A nanobody against a Prochlorococcus marinus bZIP transcription factor

The starting design was a nanobody that sat against helices and loops of a bZIP transcription factor from Prochlorococcus marinus, using all three CDR loops and part of its framework. Every structure and binding change described here was computed, not measured in the lab.

Target sequence: MKESVVEINEELSCVGQSLRAVAANLSDIKSNIKPGNWRAFLKSGAINCSERFAIDLVSAYTNWLGGSDIDDNMLASLTPRSLALMGSKGVTDKERQKVFEAVENGERMTEATVRTLVKGKKKKANKVSQKSESEKIKSLKEKIETYKKVINNLQDENKKLSKLLSNREKIDSLV

Starting nanobody: DVQLQASGGGSVQAGGSLRLSCVASQNISRLHEIGWYRQVPGSQRERVALIWHGKIEYAGSVEGRFTISRDNAKNSIYLQMNNLKPEDSAVYYCRALLRRLYWGQGTQVTVSS

This is the structural model for those sequences.
Amino acid sequence: MKESVVEINEELSCVGQSLRAVAANLSDIKSNIKPGNWRAFLKSGAINCSERFAIDLVSAYTNWLGGSDIDDNMLASLTPRSLALMGSKGVTDKERQKVFEAVENGERMTEATVRTLVKGKKKKANKVSQKSESEKIKSLKEKIETYKKVINNLQDENKKLSKLLSNREKIDSLV
Amino acid sequence: DVQLQASGGGSVQAGGSLRLSCVASQNISRLHEIGWYRQVPGSQRERVALIWHGKIEYAGSVEGRFTISRDNAKNSIYLQMNNLKPEDSAVYYCRALLRRLYWGQGTQVTVSS
Repeated sequence: MKESVVEINEELSCVGQSLRAVAANLSDIKSNIKPGNWRAFLKSGAINCSERFAIDLVSAYTNWLGGSDIDDNMLASLTPRSLALMGSKGVTDKERQKVFEAVENGERMTEATVRTLVKGKKKKANKVSQKSESEKIKSLKEKIETYKKVINNLQDENKKLSKLLSNREKIDSLV
Repeated sequence: DVQLQASGGGSVQAGGSLRLSCVASQNISRLHEIGWYRQVPGSQRERVALIWHGKIEYAGSVEGRFTISRDNAKNSIYLQMNNLKPEDSAVYYCRALLRRLYWGQGTQVTVSS
């Protein structure tokens, strides 16, 4: 059991090393291809990988991964899409460190989780703040309309009950 | 696989110069992230100079004093170290990426006051 875990971790380290090397080679190939021919080259079948895989790795390599000291096991734990997100506009070493810490803590690293960690609550709060005010206004307007309907229904019911009470009181008084 | 052989270390007085060499067992034109790192006993290995993706980067502490270069014909990577300071004393390692990261054996640099 423990020996099998050690072997798997060694294999994952090799995967990480290979992924770094593939990213470097793809970036080098792209830099030697005439502008506009990259997608055609990828579609040619010269490289046994999907277009998305290649695009994501080149983006990650050129934006942050190249020259980095990221651990190979850590690298193997992240998808090319996640690696590309970690190099998105505005993402710094601080945001990437949050992802590294999450992986070290054993957290499940989906694309959505990585996006949340690198974009941060501050960006969500700002977006929520701006969109939230508009959405709050819309929600309040809908509640107001709902309350108006309920009030109208209660007023109508109140009128019906008032008539019934008045009729009963009148009948009771004759007797 | 890649074998990297570093040499050129030694002892020099402060203000002096040394040139480190690293010979690769394979064609260095296909290597990526070619660089030099150094380590003082008890400390983490730190980057000194790196060539990657058509760029050259230096640690702030050595910028202007150290120059990394390559000679593809000789399969060699060099670090020219000028105006050496006692704080540059360390074991220097060359490094390169091919299928994985490969490290050379270190060469000692000692700078005396």

Residues are numbered sequentially along each chain, not by an antibody scheme. In the binder's CDR1, His32 lay against target Ala24, while Glu33 formed a salt bridge with target Arg20 and a hydrogen bond to target Tyr61. CDR2 covered the target's Tyr61, Gly66 and Gly67, and framework residues Tyr37 and Arg47 hydrogen-bonded to the target loop containing Gly67 and Asp69. CDR3 reached the target's Gln17, Arg20 and Asp69. Each step made one or more mutations in the running best, initially this nanobody, and was compared with it.

1. Leu50Ser/Arg100Ala shortened a CDR2 leucine that rested on target Gly67 and a CDR3 arginine that leaned on target Gln17. The pair was expected to reduce affinity and was dropped. The variant could not be placed reliably on the target. Trimming two contacting side chains may have cost packing, but their effects could not be separated.

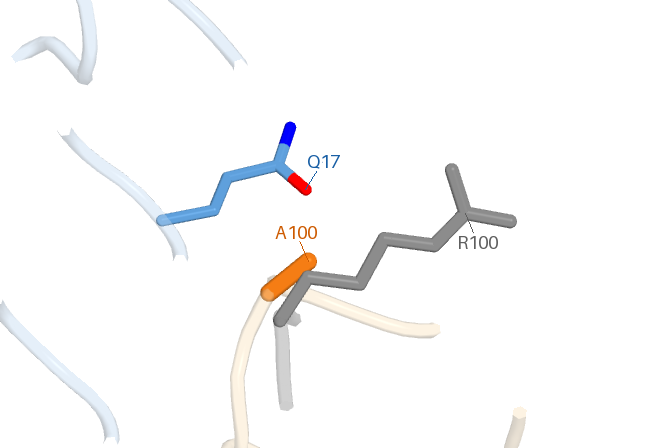
Arg100Ala beside target Gln17, overlaid on the earlier design's pose, with the old side chain in gray, the new one in orange and the target in blue. Here and below, any dashes link polar atoms that lie close in one sampled model; the text counts only contacts that most of the models share.

2. Leu97Val/Leu98Ile changed two CDR3 neighbors, the first packed against target Arg20 and the second just grazing target Ala21. These mutations were expected to reduce affinity, so both leucines stayed. No dependable binding arrangement emerged, and the contacts do not explain why such conservative changes fared poorly.

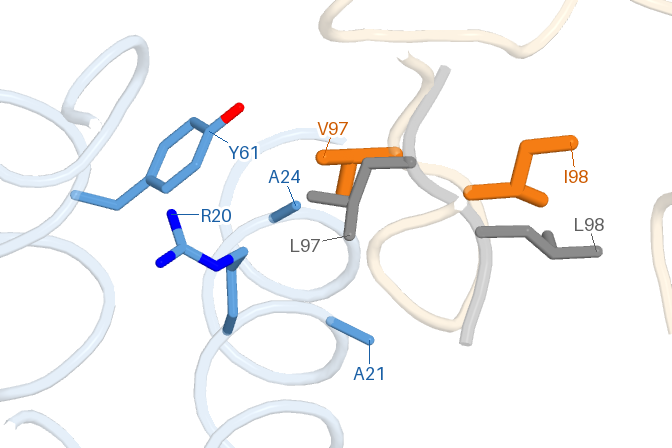
Leu97Val/Leu98Ile with target Arg20, Ala21, Ala24 and Tyr61.

3. Trp52Ser/His53Thr/Leu98Thr introduced three small hydroxyl side chains. In CDR2, Trp52 had covered target Tyr61 and Gly66 and His53 had met target Ser27 and Thr62, while Leu98 lay at the edge of the interface. The expected effect was reduced affinity, and the set was discarded. The new contacts were uncertain, though losing the nonpolar cover over target Tyr61 was a plausible cost.

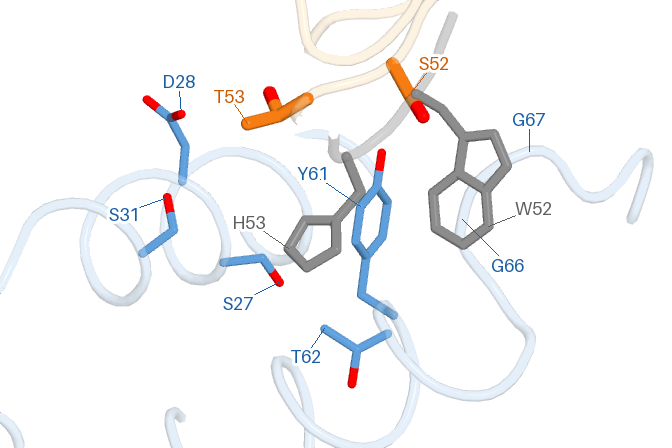
Trp52Ser/His53Thr on the earlier pose, near target Ser27, Tyr61, Thr62 and Gly66.

4. His32Gln/Trp52Gln replaced the CDR1 histidine, which touched target Ala24 and hydrogen-bonded to target Asn25, along with the tryptophan over target Tyr61. This step was also expected to reduce affinity and was not kept. Its pose was unresolved. Glutamine can form hydrogen bonds, but a flexible polar amide may have been a poor substitute for the packing surface at either site.

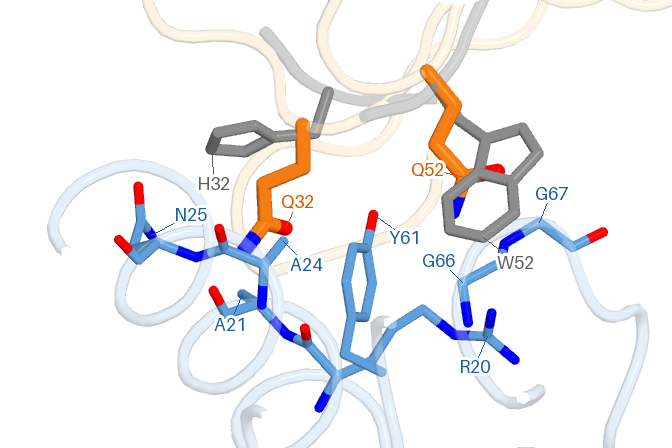
His32Gln/Trp52Gln on the earlier pose, with target Ala24, Asn25, Tyr61 and Gly66.

5. Arg30Leu/Trp52Arg removed a CDR1 arginine that had no lasting target contact and put an arginine where tryptophan met target Tyr61 and Gly66. With the pair expected to reduce affinity, the running best stood. The variant had no trustworthy pose. A charge at a packing position seems the likelier cause, although neither mutation was tried alone.

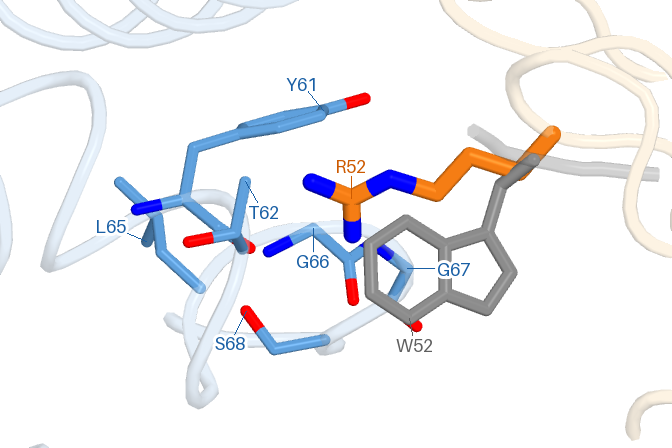
Trp52Arg overlaid on the earlier pose, beside target Tyr61, Gly66 and Gly67.

6. Leu50Phe/Leu97Ile/Arg99Gly altered the leucines on target Gly67 and Arg20, plus a CDR3 arginine that brushed target Gln17, Ser18 and Ala21. Together they were expected to reduce affinity, and none was retained. The binder's placement was uncertain. Phenylalanine might have crowded the target loop, or glycine might have loosened CDR3.

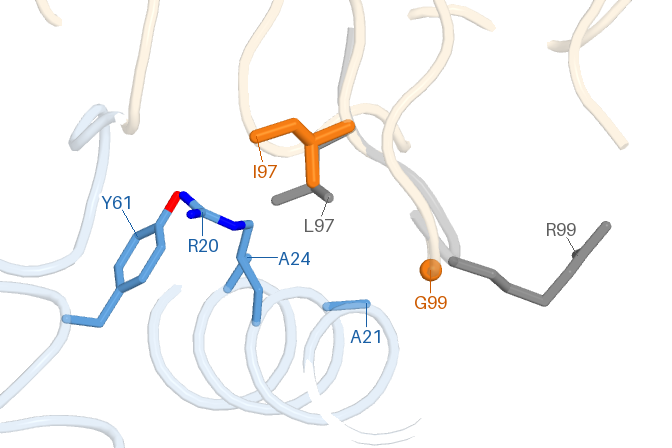
Leu97Ile/Arg99Gly on the earlier pose, near target Arg20, Ala21 and Ala24.

7. Trp52Asn/His53Asn/Leu98Tyr exchanged the two CDR2 rings, which lay on target Tyr61, Gly66, Ser27 and Thr62, for small amides and enlarged the residue skimming target Ala21. Reduced affinity was expected, and the variant was set aside. No clear pose was found. As in step 3, a small polar residue at binder position 52 may have given up useful packing.

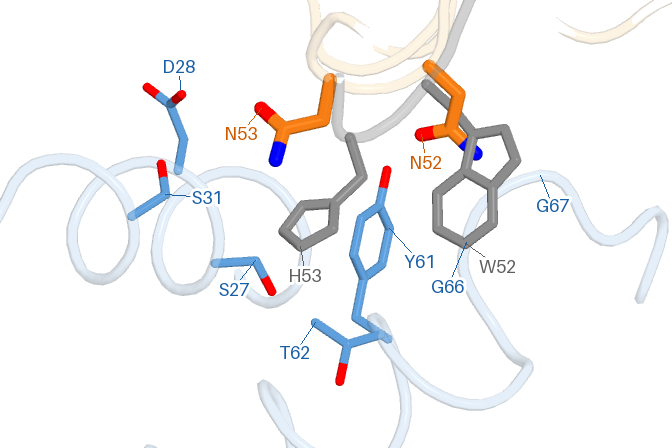
Trp52Asn/His53Asn on the earlier pose, with target Ser27, Asp28, Tyr61 and Gly66.

8. His32Tyr/Trp52Arg put a larger ring at the site facing target Ala24 and Asn25, and arginine at the site over target Tyr61 and Gly66. The combination was expected to reduce affinity, leaving the starting design in place. Its contacts could not be assigned. The mutation shared with step 5 cast suspicion on the binder's Arg52, without clearing Tyr32.

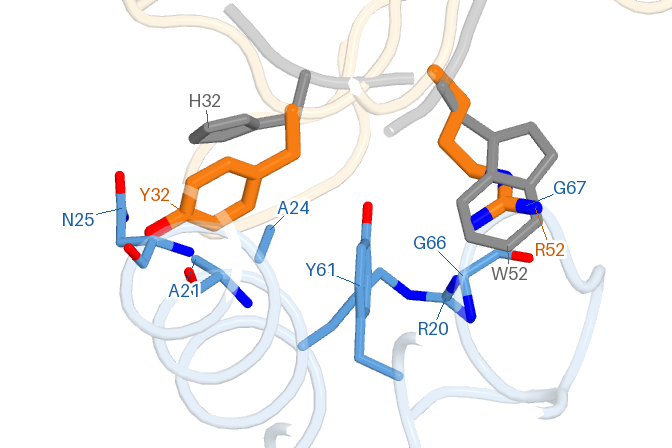
His32Tyr/Trp52Arg on the earlier pose, facing target Ala24, Asn25, Tyr61 and Gly66.

9. Arg30Lys/Leu101His changed the CDR1 arginine that lacked a steady partner and a CDR3 leucine lying against target Arg20. This pair was expected to enhance affinity and became the running best. Lys30 likewise found no steady partner, and His101 still packed against target Arg20. Elsewhere, binder Trp52 gained contact with target Gly67, and binder Arg95 no longer sat close to the like charge of target Arg20. A more polar residue at 101 may have suited these charged surroundings, though its contribution was not isolated.

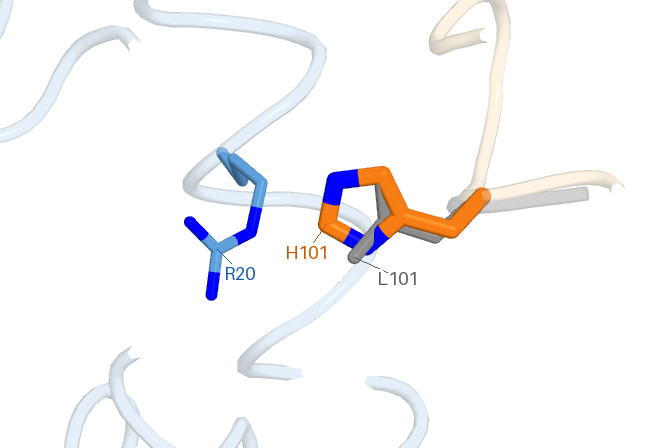
Leu101His next to target Arg20.

10. Arg99Lys/His101Gln replaced an arginine that only skimmed target Gln17 and Ala21, and the new histidine on target Arg20. The mutations were expected to enhance affinity, and both were carried forward. Lys99 made a backbone-to-backbone hydrogen bond with target Ser18. Gln101 packed against target Asp69, hydrogen-bonded to the backbone of target Asp69 and Ile70, and used its own backbone to bond with target Asp72. Binder Tyr37 also gained a bond to the backbone of target Gly67, while CDR2 traded some packing contacts. The added hydrogen bonds probably anchored CDR3 to two target loops at once.

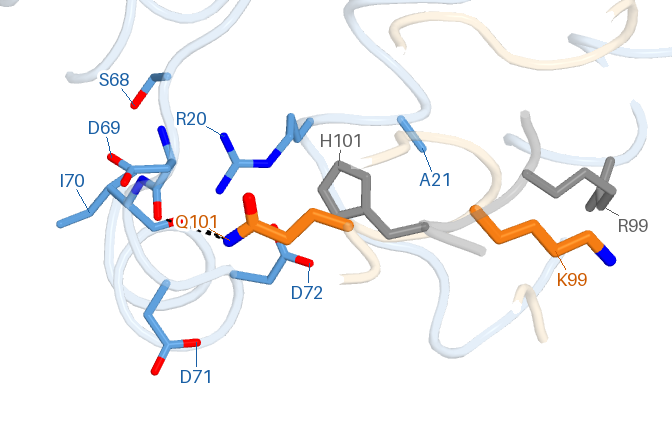
Arg99Lys/His101Gln with target Arg20, Ala21 and the loop from Ser68 to Asp72.

11. Arg100Phe changed a single CDR3 residue, which by then hydrogen-bonded to the backbone of target Gly16. Enhanced affinity was the expected result, and phenylalanine joined the running best. Its ring lay across target Gly16, Gln17, Ser18 and Asp72. Binder Lys99 gained packing against target Gln17 and binder Gln101 a hydrogen bond to target Arg20, although binder His32 lost its bond to target Asn25. A broad, flat ring apparently served this loop surface better than a flexible charged chain.

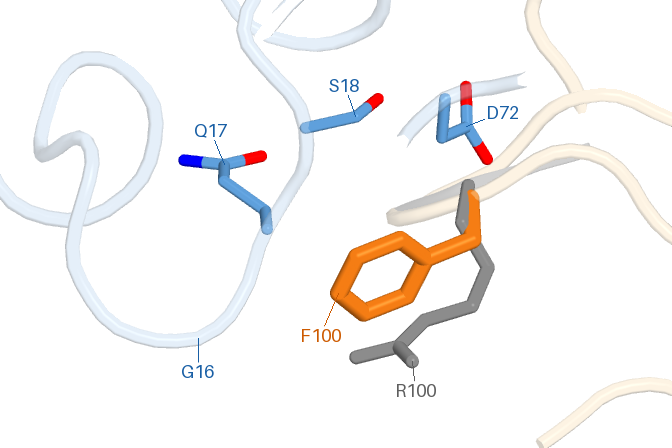
Arg100Phe among target Gly16, Gln17, Ser18 and Asp72.

12. Leu50Gln/Arg95Ile/Lys99Val spanned CDR2 and CDR3. Leu50 was in faint contact with target Gly67. Arg95 hydrogen-bonded to the backbone of target Ser68 and was again near target Arg20, while Lys99 touched target Gln17 and bonded through its backbone to target Ser18. The trio was expected to reduce affinity sharply and was rejected. No reliable pose remained. Losing the arginine's hydrogen bond or disturbing the CDR3 backbone with a branched valine could each have contributed.

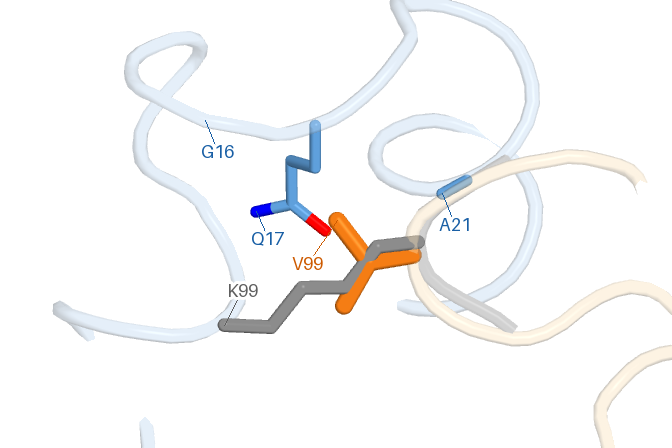
Lys99Val on the earlier pose, near target Gly16, Gln17 and Ala21.

13. Arg95Leu, on its own, removed the arginine that bonded to the backbone of target Ser68 and sat near the positive charge of target Arg20. It was expected to reduce affinity greatly, so arginine stayed. The variant could not be positioned with any certainty. Whatever was gained by relieving repulsion seems to have been outweighed by losing a long hydrogen-bond donor beside the target's acidic loop.

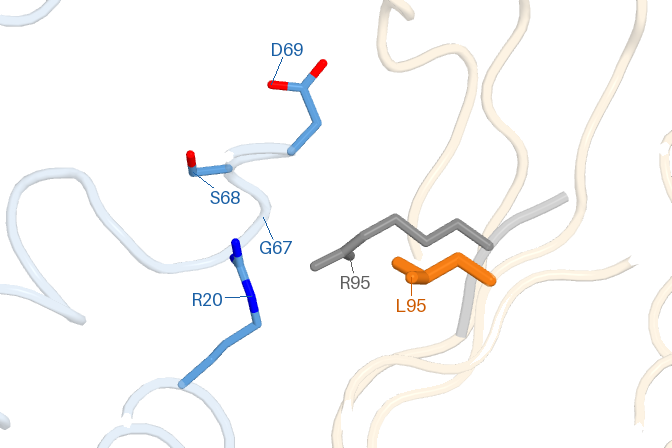
Arg95Leu with target Arg20, Gly67, Ser68 and Asp69.

14. His53Asn replaced the CDR2 histidine resting on target Ser27, Asp28 and Tyr61. Affinity was expected to stay about the same, and the running best kept histidine. Asn53 made no persistent target contact, while binder His32 regained its hydrogen bond to target Asn25. Either the packing at position 53 mattered little or the recovered bond made up for it. This also suggested that the other mutations were behind the result of step 7.

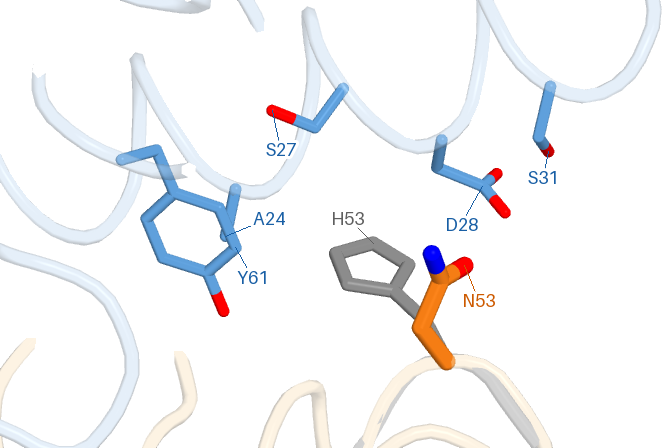
His53Asn near target Ser27, Asp28 and Tyr61.

15. Gln101Trp put a bulky ring in place of the glutamine that hydrogen-bonded with target Arg20, Asp69, Ile70 and Asp72. A large reduction in affinity was expected, and glutamine was retained. The binder shifted, with Trp101 packing against target Gln17 and Arg20 and bonding to target Gln17 and Asp72. Some contacts appeared elsewhere, including a salt bridge from binder Glu33 to target Arg20. However, the bonds to the backbone of target Asp69 and Ile70 vanished, framework Tyr37 lost its hold on the same loop, and framework Arg45 lost a salt bridge with target Asp69. Tryptophan probably could not fit where the slim amide had.

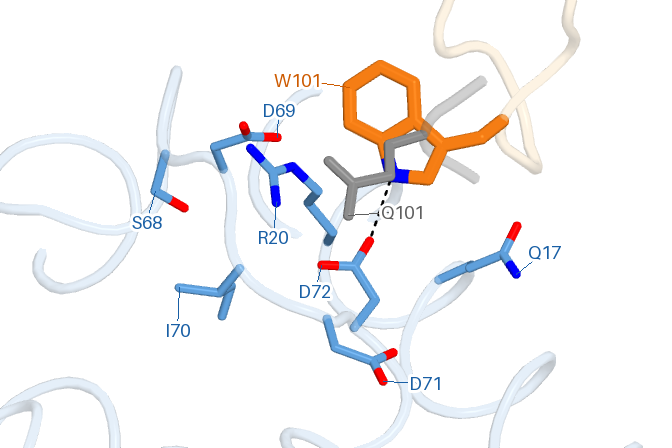
Gln101Trp with target Gln17, Arg20 and the loop from Ser68 to Asp72.

16. His53Asn/Arg95Lys/Gln101Glu changed the histidine on target Ser27, Asp28 and Tyr61, the arginine bonded to target Ser68, and the glutamine bonded to the backbone of target Asp69 and Ile70. This set was expected to reduce affinity markedly and was not adopted. In a shifted pose, neither Asn53 nor Lys95 held a steady contact, and framework Tyr37 and Arg45 lost their bonds to the target loop. Glu101 formed a salt bridge with target Arg20 but gave up the backbone bonds. Charged glutamate cannot donate hydrogen bonds from its side chain and may have been repelled by the target's aspartates, while lysine may have lacked arginine's reach.

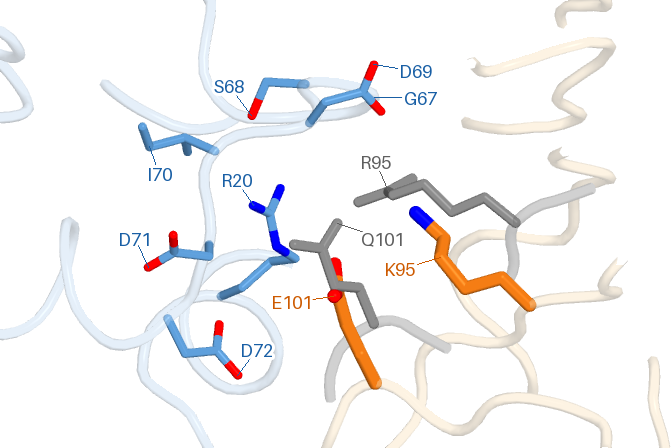
Arg95Lys/Gln101Glu beside target Arg20 and the loop from Gly67 to Asp72.

17. Trp52Met/Leu97Val/Leu98Tyr replaced the tryptophan on target Tyr61 and Gly66, the leucine on target Arg20, and the leucine grazing target Ala21. The three together were expected to enhance affinity and were kept. Each new residue touched the same partners as its predecessor. Binder Arg95 added packing against target Asp69, and binder Gln101 exchanged its hydrogen bond to target Arg20 for packing. Methionine plausibly preserved a nonpolar contact that the polar replacements had not, but these small contact changes do not clearly explain the gain. Leu97Val and Leu98Tyr had both appeared in discarded variants, a reminder that a combination's result need not apply to each member.

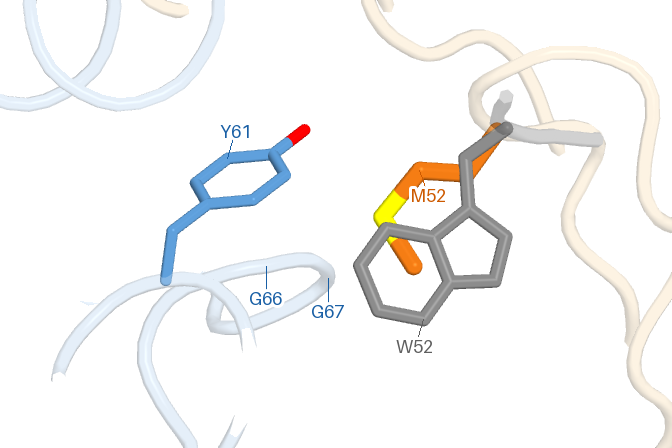
Trp52Met against target Tyr61, Gly66 and Gly67.

The design from step 17 was the best overall and was expected to enhance affinity greatly relative to the start. It carried Arg30Lys/Trp52Met/Leu97Val/Leu98Tyr/Arg99Lys/Arg100Phe/Leu101Gln.

Final nanobody: DVQLQASGGGSVQAGGSLRLSCVASQNISKLHEIGWYRQVPGSQRERVALIMHGKIEYAGSVEGRFTISRDNAKNSIYLQMNNLKPEDSAVYYCRAVYKFQYWGQGTQVTVSS

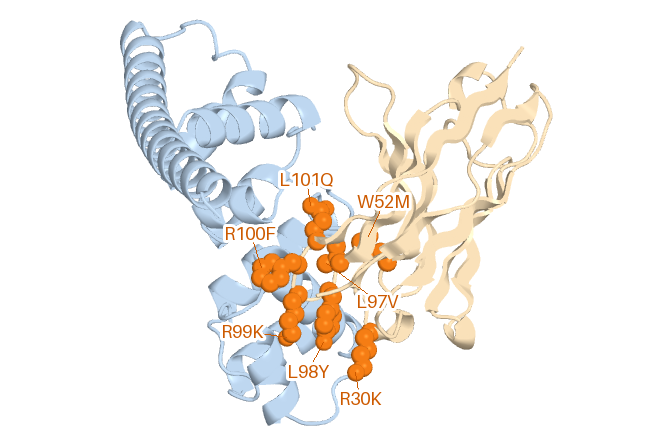
The whole final complex, with the target in pale blue, the binder in pale orange and the side chains that differ from the start as orange spheres.

The predictions favor a binder that grips the target's loop from Gly66 to Asp72 with hydrogen-bond donors and positive charge, matching its exposed backbone and aspartates. The clearest preferences are for arginine at binder position 95, despite the nearby target Arg20, and glutamine at 101. Binder Glu33, Tyr37, Arg45 and Arg47 support that grip, though they were never varied. On the target's Gly16 to Ser18 loop, the predictions favor phenylalanine at binder position 100, with backbone hydrogen bonds from Lys99 alongside. They also favor a sizable nonpolar side chain at 52, methionine or tryptophan, over target Tyr61, and accept an aliphatic one at 97 against target Arg20. Binder position 53 appears more tolerant, and positions 30 and 98 make little direct contact. The changes to avoid are an aliphatic residue at 95 and a bulky ring at 101 and, on the weaker evidence of combined mutations, lysine at 95, an acid at 101, and polar or charged residues at 52.